Interviewer: The target is an RNA polymerase sigma-70 region 4 domain-containing protein from Frigoriglobus tundricola: MSARNPAALLESLLEQLPSDVRRVLVRTNGLDGRPPAGLKDVARECKMSQGHVRALIAAGEELLTDVVRLLSRQRERL

The starting binder is a nanobody, numbered sequentially rather than by an antibody scheme: QVQLVESGGGLVQAEGSLRLSCLVSGDISRIVLMGWYRQAPGKQREFVARIYASGVPVYADSVRGRFTISKDNSKKTLYLQMGSLQPEDTAVYYCRLLATGDYWGQGTQVTVSS

Where do they meet?

Designer: On a largely helical surface. In the binder's CDR1, R30 forms a salt bridge with target D20, and V32 rests on P18 and V21. In CDR2, R50 pairs with target E62 and D66, Y52 hydrogen-bonds to D66 and the L63 backbone, and V58 leans on D66. CDR3 meets target H52, A55 and L56. All structures and binding changes here are computed predictions, not observations.

Interviewer: How does the first mutant, V58→G + G101→L, change binding?

Designer: It is predicted to erode it. Binder V58 lay against target D66, and G101 grazed H52. The mutant has no reliable pose, so neither replacement can be singled out. The starting design stays.

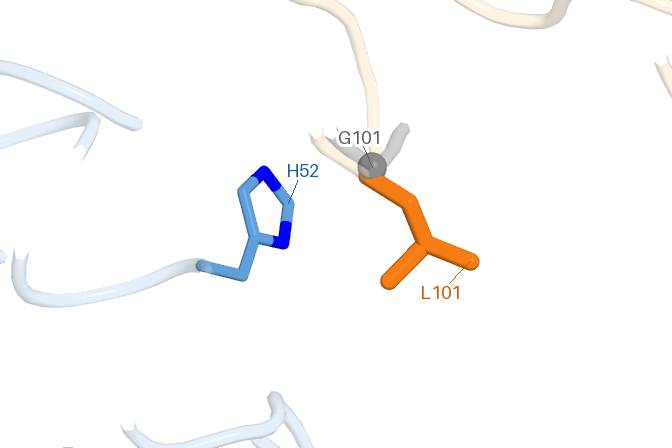
G101→L overlaid on the earlier pose near target H52, with the old side chain gray, the new one orange and target residues blue. Throughout, dashed lines are the polar contacts of just the one model drawn; the discussion ignores those that don't recur across predictions.

Interviewer: What consequence does S54→G have?

Designer: Predicted binding becomes much stronger. In CDR2, serine had no steady contact, whereas glycine's backbone hydrogen-bonds to target Q16, perhaps because glycine lets the loop bend more freely. The pose shifts: binder L33 gains target A59 and framework F47 gains R69, while CDR3 gives up some contacts. This becomes the current lead.

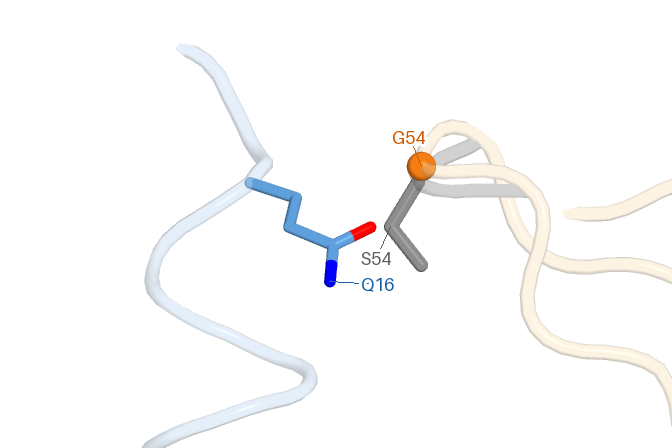
S54→G near target Q16, with the old binder overlaid on the new pose.

Interviewer: Briefly, G54→Q and binding?

Designer: It impairs it, in the prediction. Glutamine touches and hydrogen-bonds to target Q16, but binder L33 loses A59 and CDR3's contacts rearrange. With serine also behind glycine, the position seems best without a side chain. We keep G54.

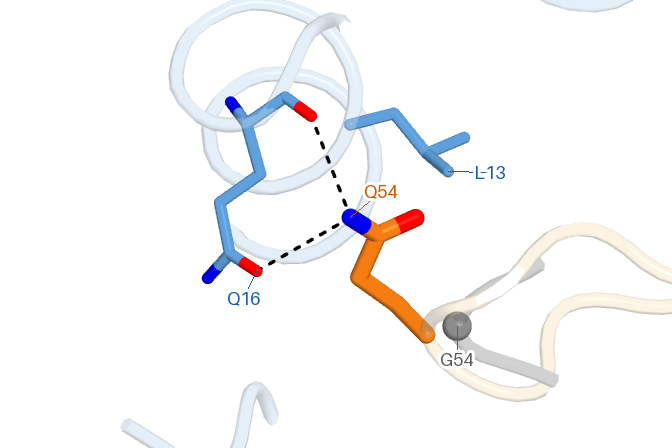
G54→Q with target L13 and Q16.

Interviewer: Could V32→I + L33→F cost the binder some grip?

Designer: Yes, the modelled grip loosens greatly. In CDR1, residue 32 trades target L17 for L56, residue 33 keeps A59 and E62, and binder L98 loses A58. Added bulk may disturb a close fit, but this pair alone cannot show which replacement matters.

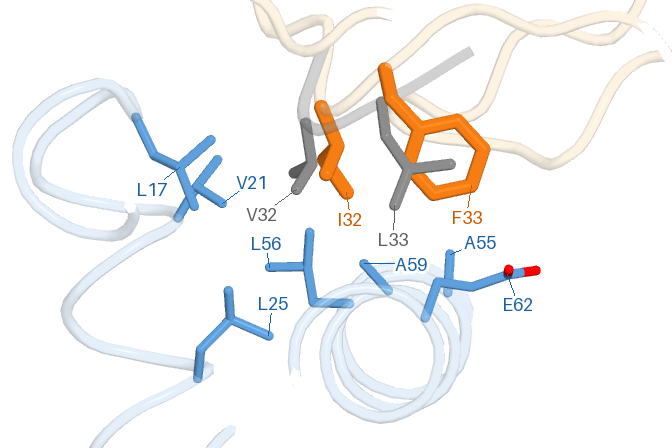
V32→I + L33→F among target L17, V21, L56, A59 and E62.

Interviewer: Is the G101→E mutant predicted to be the better binder?

Designer: No, predicted worse. This CDR3 glycine brushed target A55, while glutamate finds no steady partner. Binder R30 settles against D20, but L98 loses A58. The larger, charged residue may unsettle the loop without earning a contact.

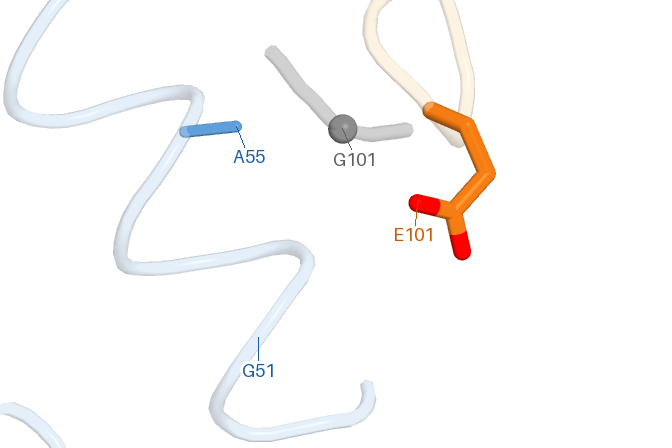
G101→E with target G51 and A55.

Interviewer: So if I introduce A99→G, does binding go down?

Designer: No, it is expected to go up. Both CDR3 residues only skim target H52, A55 and L56, so the contacts don't explain the gain. G99 joins G54 in the current lead.

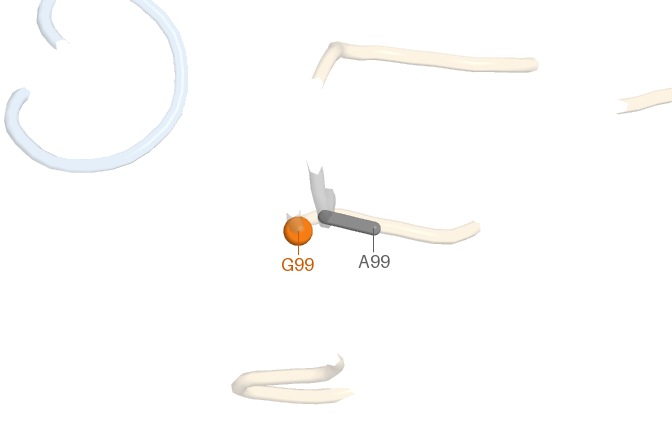
A99→G, with no target residue close enough to draw.

Interviewer: How does V58→L + G101→S change binding?

Designer: It erodes predicted binding severely. Leucine keeps target D66 and reaches L70, while serine makes only glancing contact with H52 and A55. Binder Y52 loses its hydrogen bond to the L63 backbone, and L98 loses A58. Either replacement could be responsible, and neither is kept.

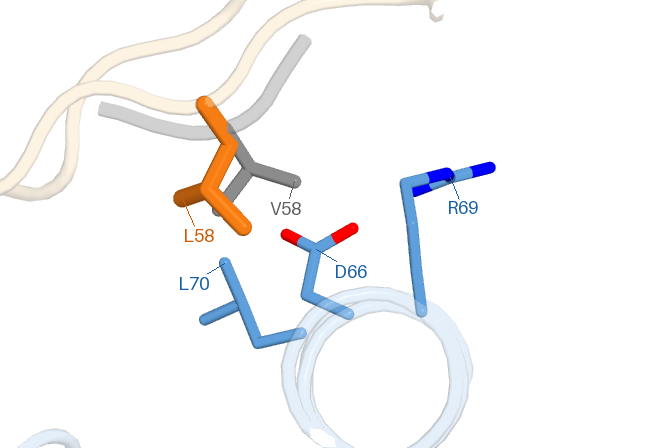
V58→L with target D66, R69 and L70.

Interviewer: What follows from V58→E?

Designer: Computed binding becomes far weaker, and no dependable pose emerges. Valine sat against target D66, so glutamate would plausibly bring two negative charges together while removing a compact nonpolar contact.

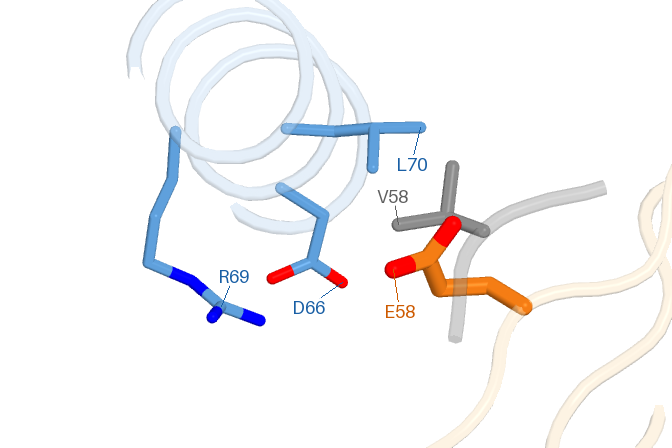
V58→E with target D66, R69 and L70.

Interviewer: Briefly, A53→Q?

Designer: It impairs modelled binding. This CDR2 alanine lightly touched the target loop at E15, Q16 and L17. Glutamine only grazes P18, and neighboring binder Y52 loses target L13. A small side chain may let the two loops sit closer.

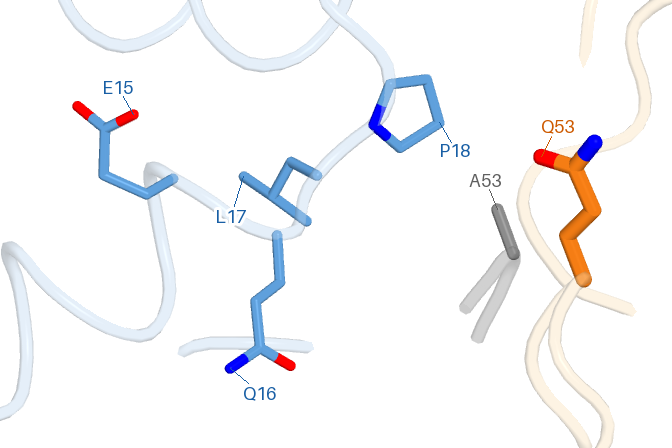
A53→Q beside target E15, Q16, L17 and P18.

Interviewer: Could R96→E cost some grip?

Designer: Yes, the predicted grip loosens drastically. In the current lead, R96 of CDR3 forms a salt bridge with target E62. The mutant has no trustworthy pose, probably because reversing the charge turns attraction into repulsion.

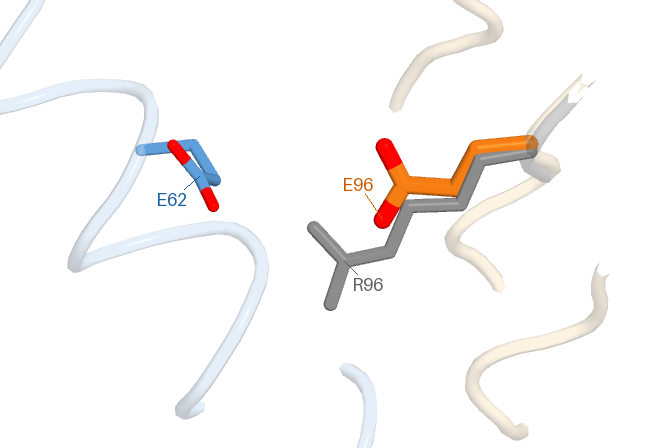
R96→E overlaid on the earlier pose near target E62.

Interviewer: Is Y59→W predicted to be better?

Designer: No, predicted worse. The CDR2 tyrosine just brushed target R69, and tryptophan gains a hydrogen bond to R73 through its backbone. The contacts don't account for the decline, and tyrosine stays.

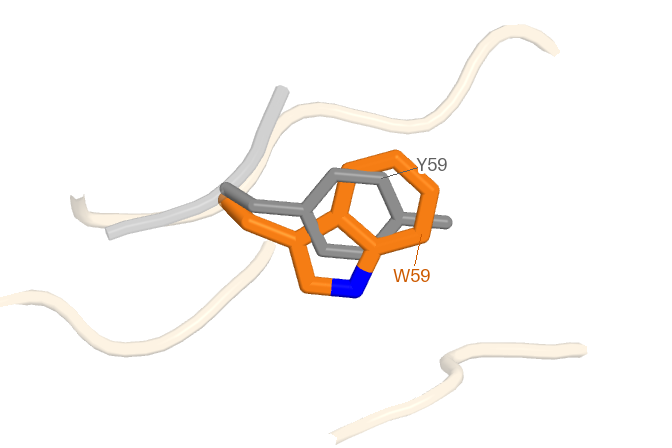
Y59→W, with no target residue close enough to draw.

Interviewer: If I introduce L33→I, does binding drop?

Designer: No, it holds about steady in the prediction. Isoleucine retains leucine's contact with target A59 and adds E62. These similarly sized nonpolar residues seem interchangeable here, and the current lead keeps leucine.

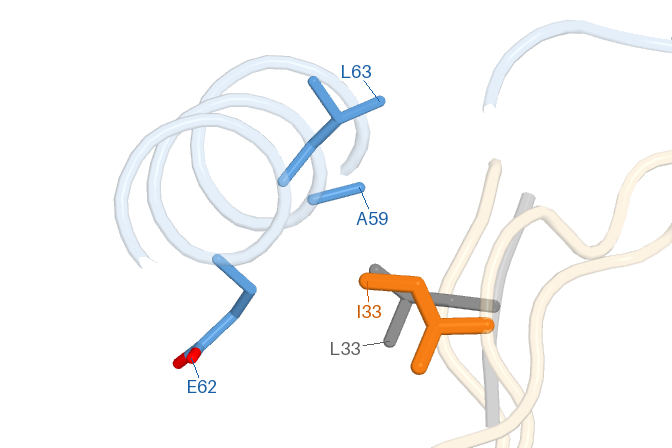
L33→I with target A59, E62 and L63.

Interviewer: How does R50→K + T100→D change binding?

Designer: It is predicted to erode it sharply. Lysine preserves the salt bridges to target E62 and D66, and aspartate rests on H52 as threonine did. Yet binder L33, F47 and L98 lose target A59, R69 and A58, respectively. Keeping the salt bridges is apparently not enough, though the two replacements cannot be separated.

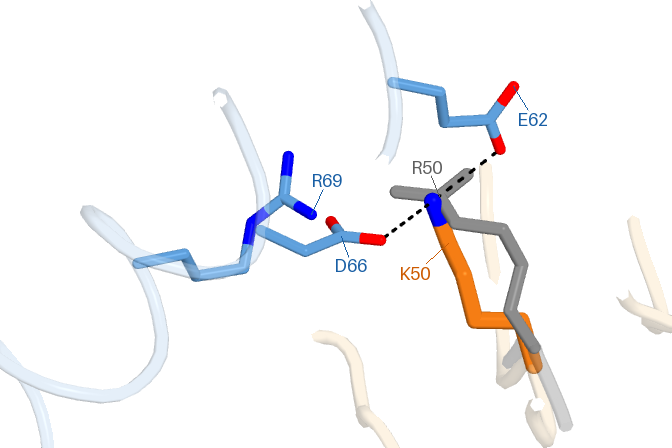
R50→K with target E62, D66 and R69.

Interviewer: What consequence does R50→Q + L98→F have?

Designer: Expected binding becomes much weaker, with no credible pose. Neutral glutamine cannot replace arginine's salt bridges to target E62 and D66. Phenylalanine may also crowd A55, A58 and A59, where leucine lay. Either or both could contribute.

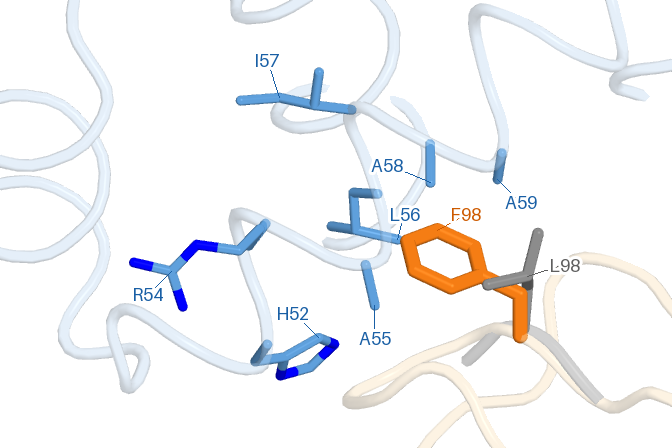
L98→F overlaid on the earlier pose near target H52, A55, L56, A58 and A59.

Interviewer: Briefly, I31→V + L98→M?

Designer: It improves predicted binding. In CDR1, residue 31 still just skims target L17. Methionine keeps A58 and A59 and trades A55 for E62. Binder V32 gains L25 and T100 gains L56, although L33 loosens from A59. A flexible methionine may suit this shallow surface, but the credit belongs to the pair. Both enter the current lead.

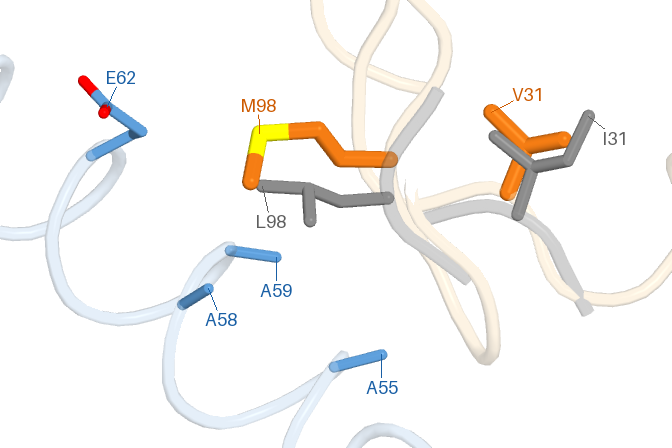
I31→V + L98→M with target A55, A58, A59 and E62.

Interviewer: Could V58→L on its own cost some grip?

Designer: Yes, the computed grip loosens greatly. Valine touched target D66 and R69, while leucine touches D66 and L70. Binder Y52 again loses its bond to the L63 backbone, along with its L13 contact, and V32 loses L25. The longer side chain may lever Y52 out of place, which could also explain the earlier pair containing L58.

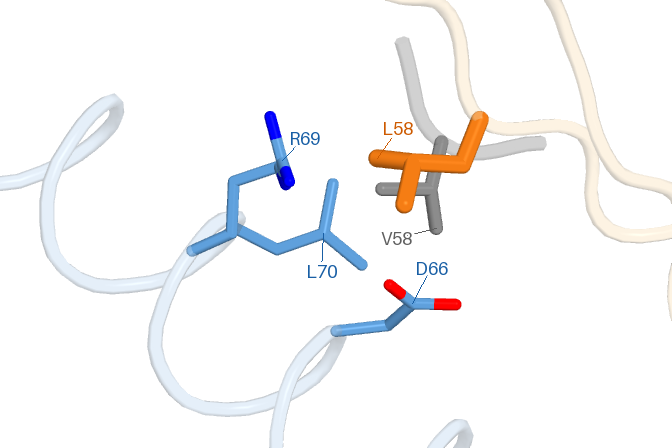
V58→L with target D66, R69 and L70.

Interviewer: Is A53→E predicted to be better?

Designer: No, predicted far worse. Of alanine's light contacts with target E15, Q16 and L17, only Q16 remains. Despite some new packing elsewhere, binder G54 loses its backbone hydrogen bond with E15. Like glutamine, glutamate may be too long, and its charge near E15 could add to the penalty.

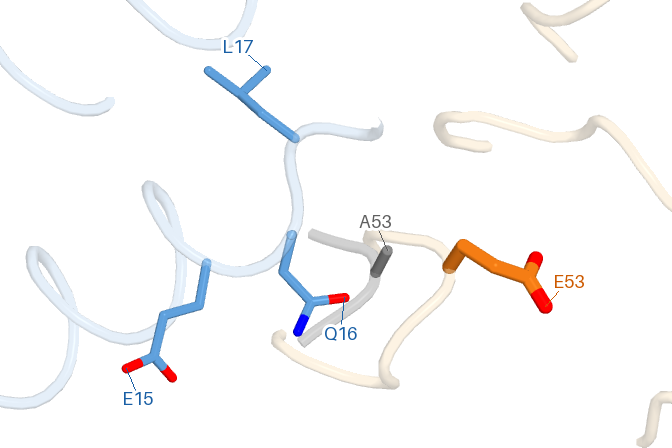
A53→E beside target E15, Q16 and L17.

Interviewer: If I introduce L33→F + G101→A, does binding go down?

Designer: No, it is expected to hold roughly steady. Phenylalanine firms up leucine's faint contacts with target A59 and E62, and alanine grazes A55 as glycine did. Binder A53 gains L17, while M98 trades E62 for A55. Neither replacement is kept. Tolerating F33 casts suspicion on I32 in the earlier pair, although the surrounding sequence differs.

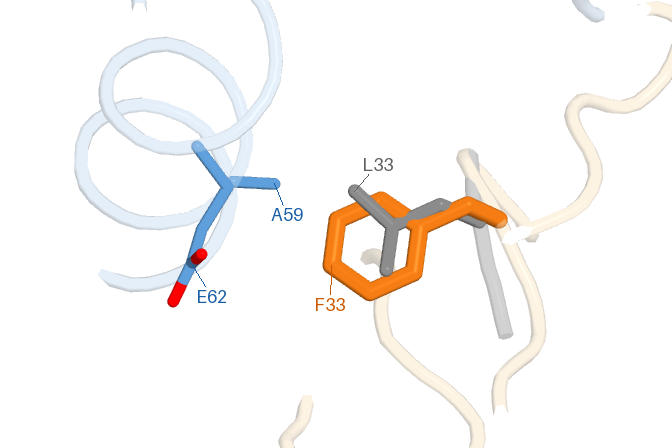
L33→F with target A59 and E62.

Interviewer: Which design comes out best overall?

Designer: The one carrying I31→V + S54→G + L98→M + A99→G, predicted to bind far better than the start, with a confidently modelled interface: QVQLVESGGGLVQAEGSLRLSCLVSGDISRVVLMGWYRQAPGKQREFVARIYAGGVPVYADSVRGRFTISKDNSKKTLYLQMGSLQPEDTAVYYCRLMGTGDYWGQGTQVTVSS

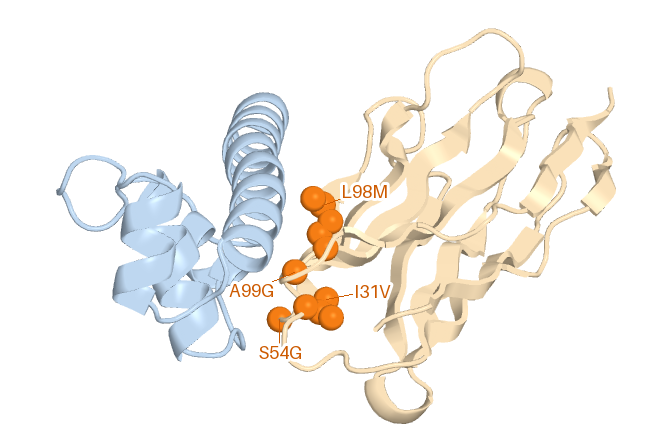
The final complex, target pale blue and binder pale orange, with side chains that differ from the start as orange spheres.

Interviewer: What does this target want from a binder?

Designer: The predictions favor positive charge facing its acidic residues: binder R50 against E62 and D66, R96 against E62, and R30 against D20. Binder Y52 lies on target L13, L63 and D66 and supplies hydrogen bonds, apparently helped by a compact valine at 58.

They also favor small residues where backbones meet. Binder A53 and G54 fit beside the target's E15 to L17 loop, with G54 bonding to the backbone of E15, and G99 does the same with L56. Modest nonpolar side chains cover the rest: V32 on target L17, L25 and A59, and M98, introduced together with V31, on A58, A59 and E62. Position 33 tolerates several hydrophobic shapes.

The predictions argue against glutamate at binder positions 53, 58, 96 and 101, glutamine at 53 or 54, leucine at 58 and tryptophan at 59. Above all, they favor keeping the salt bridges and leaving the loops room to sit close.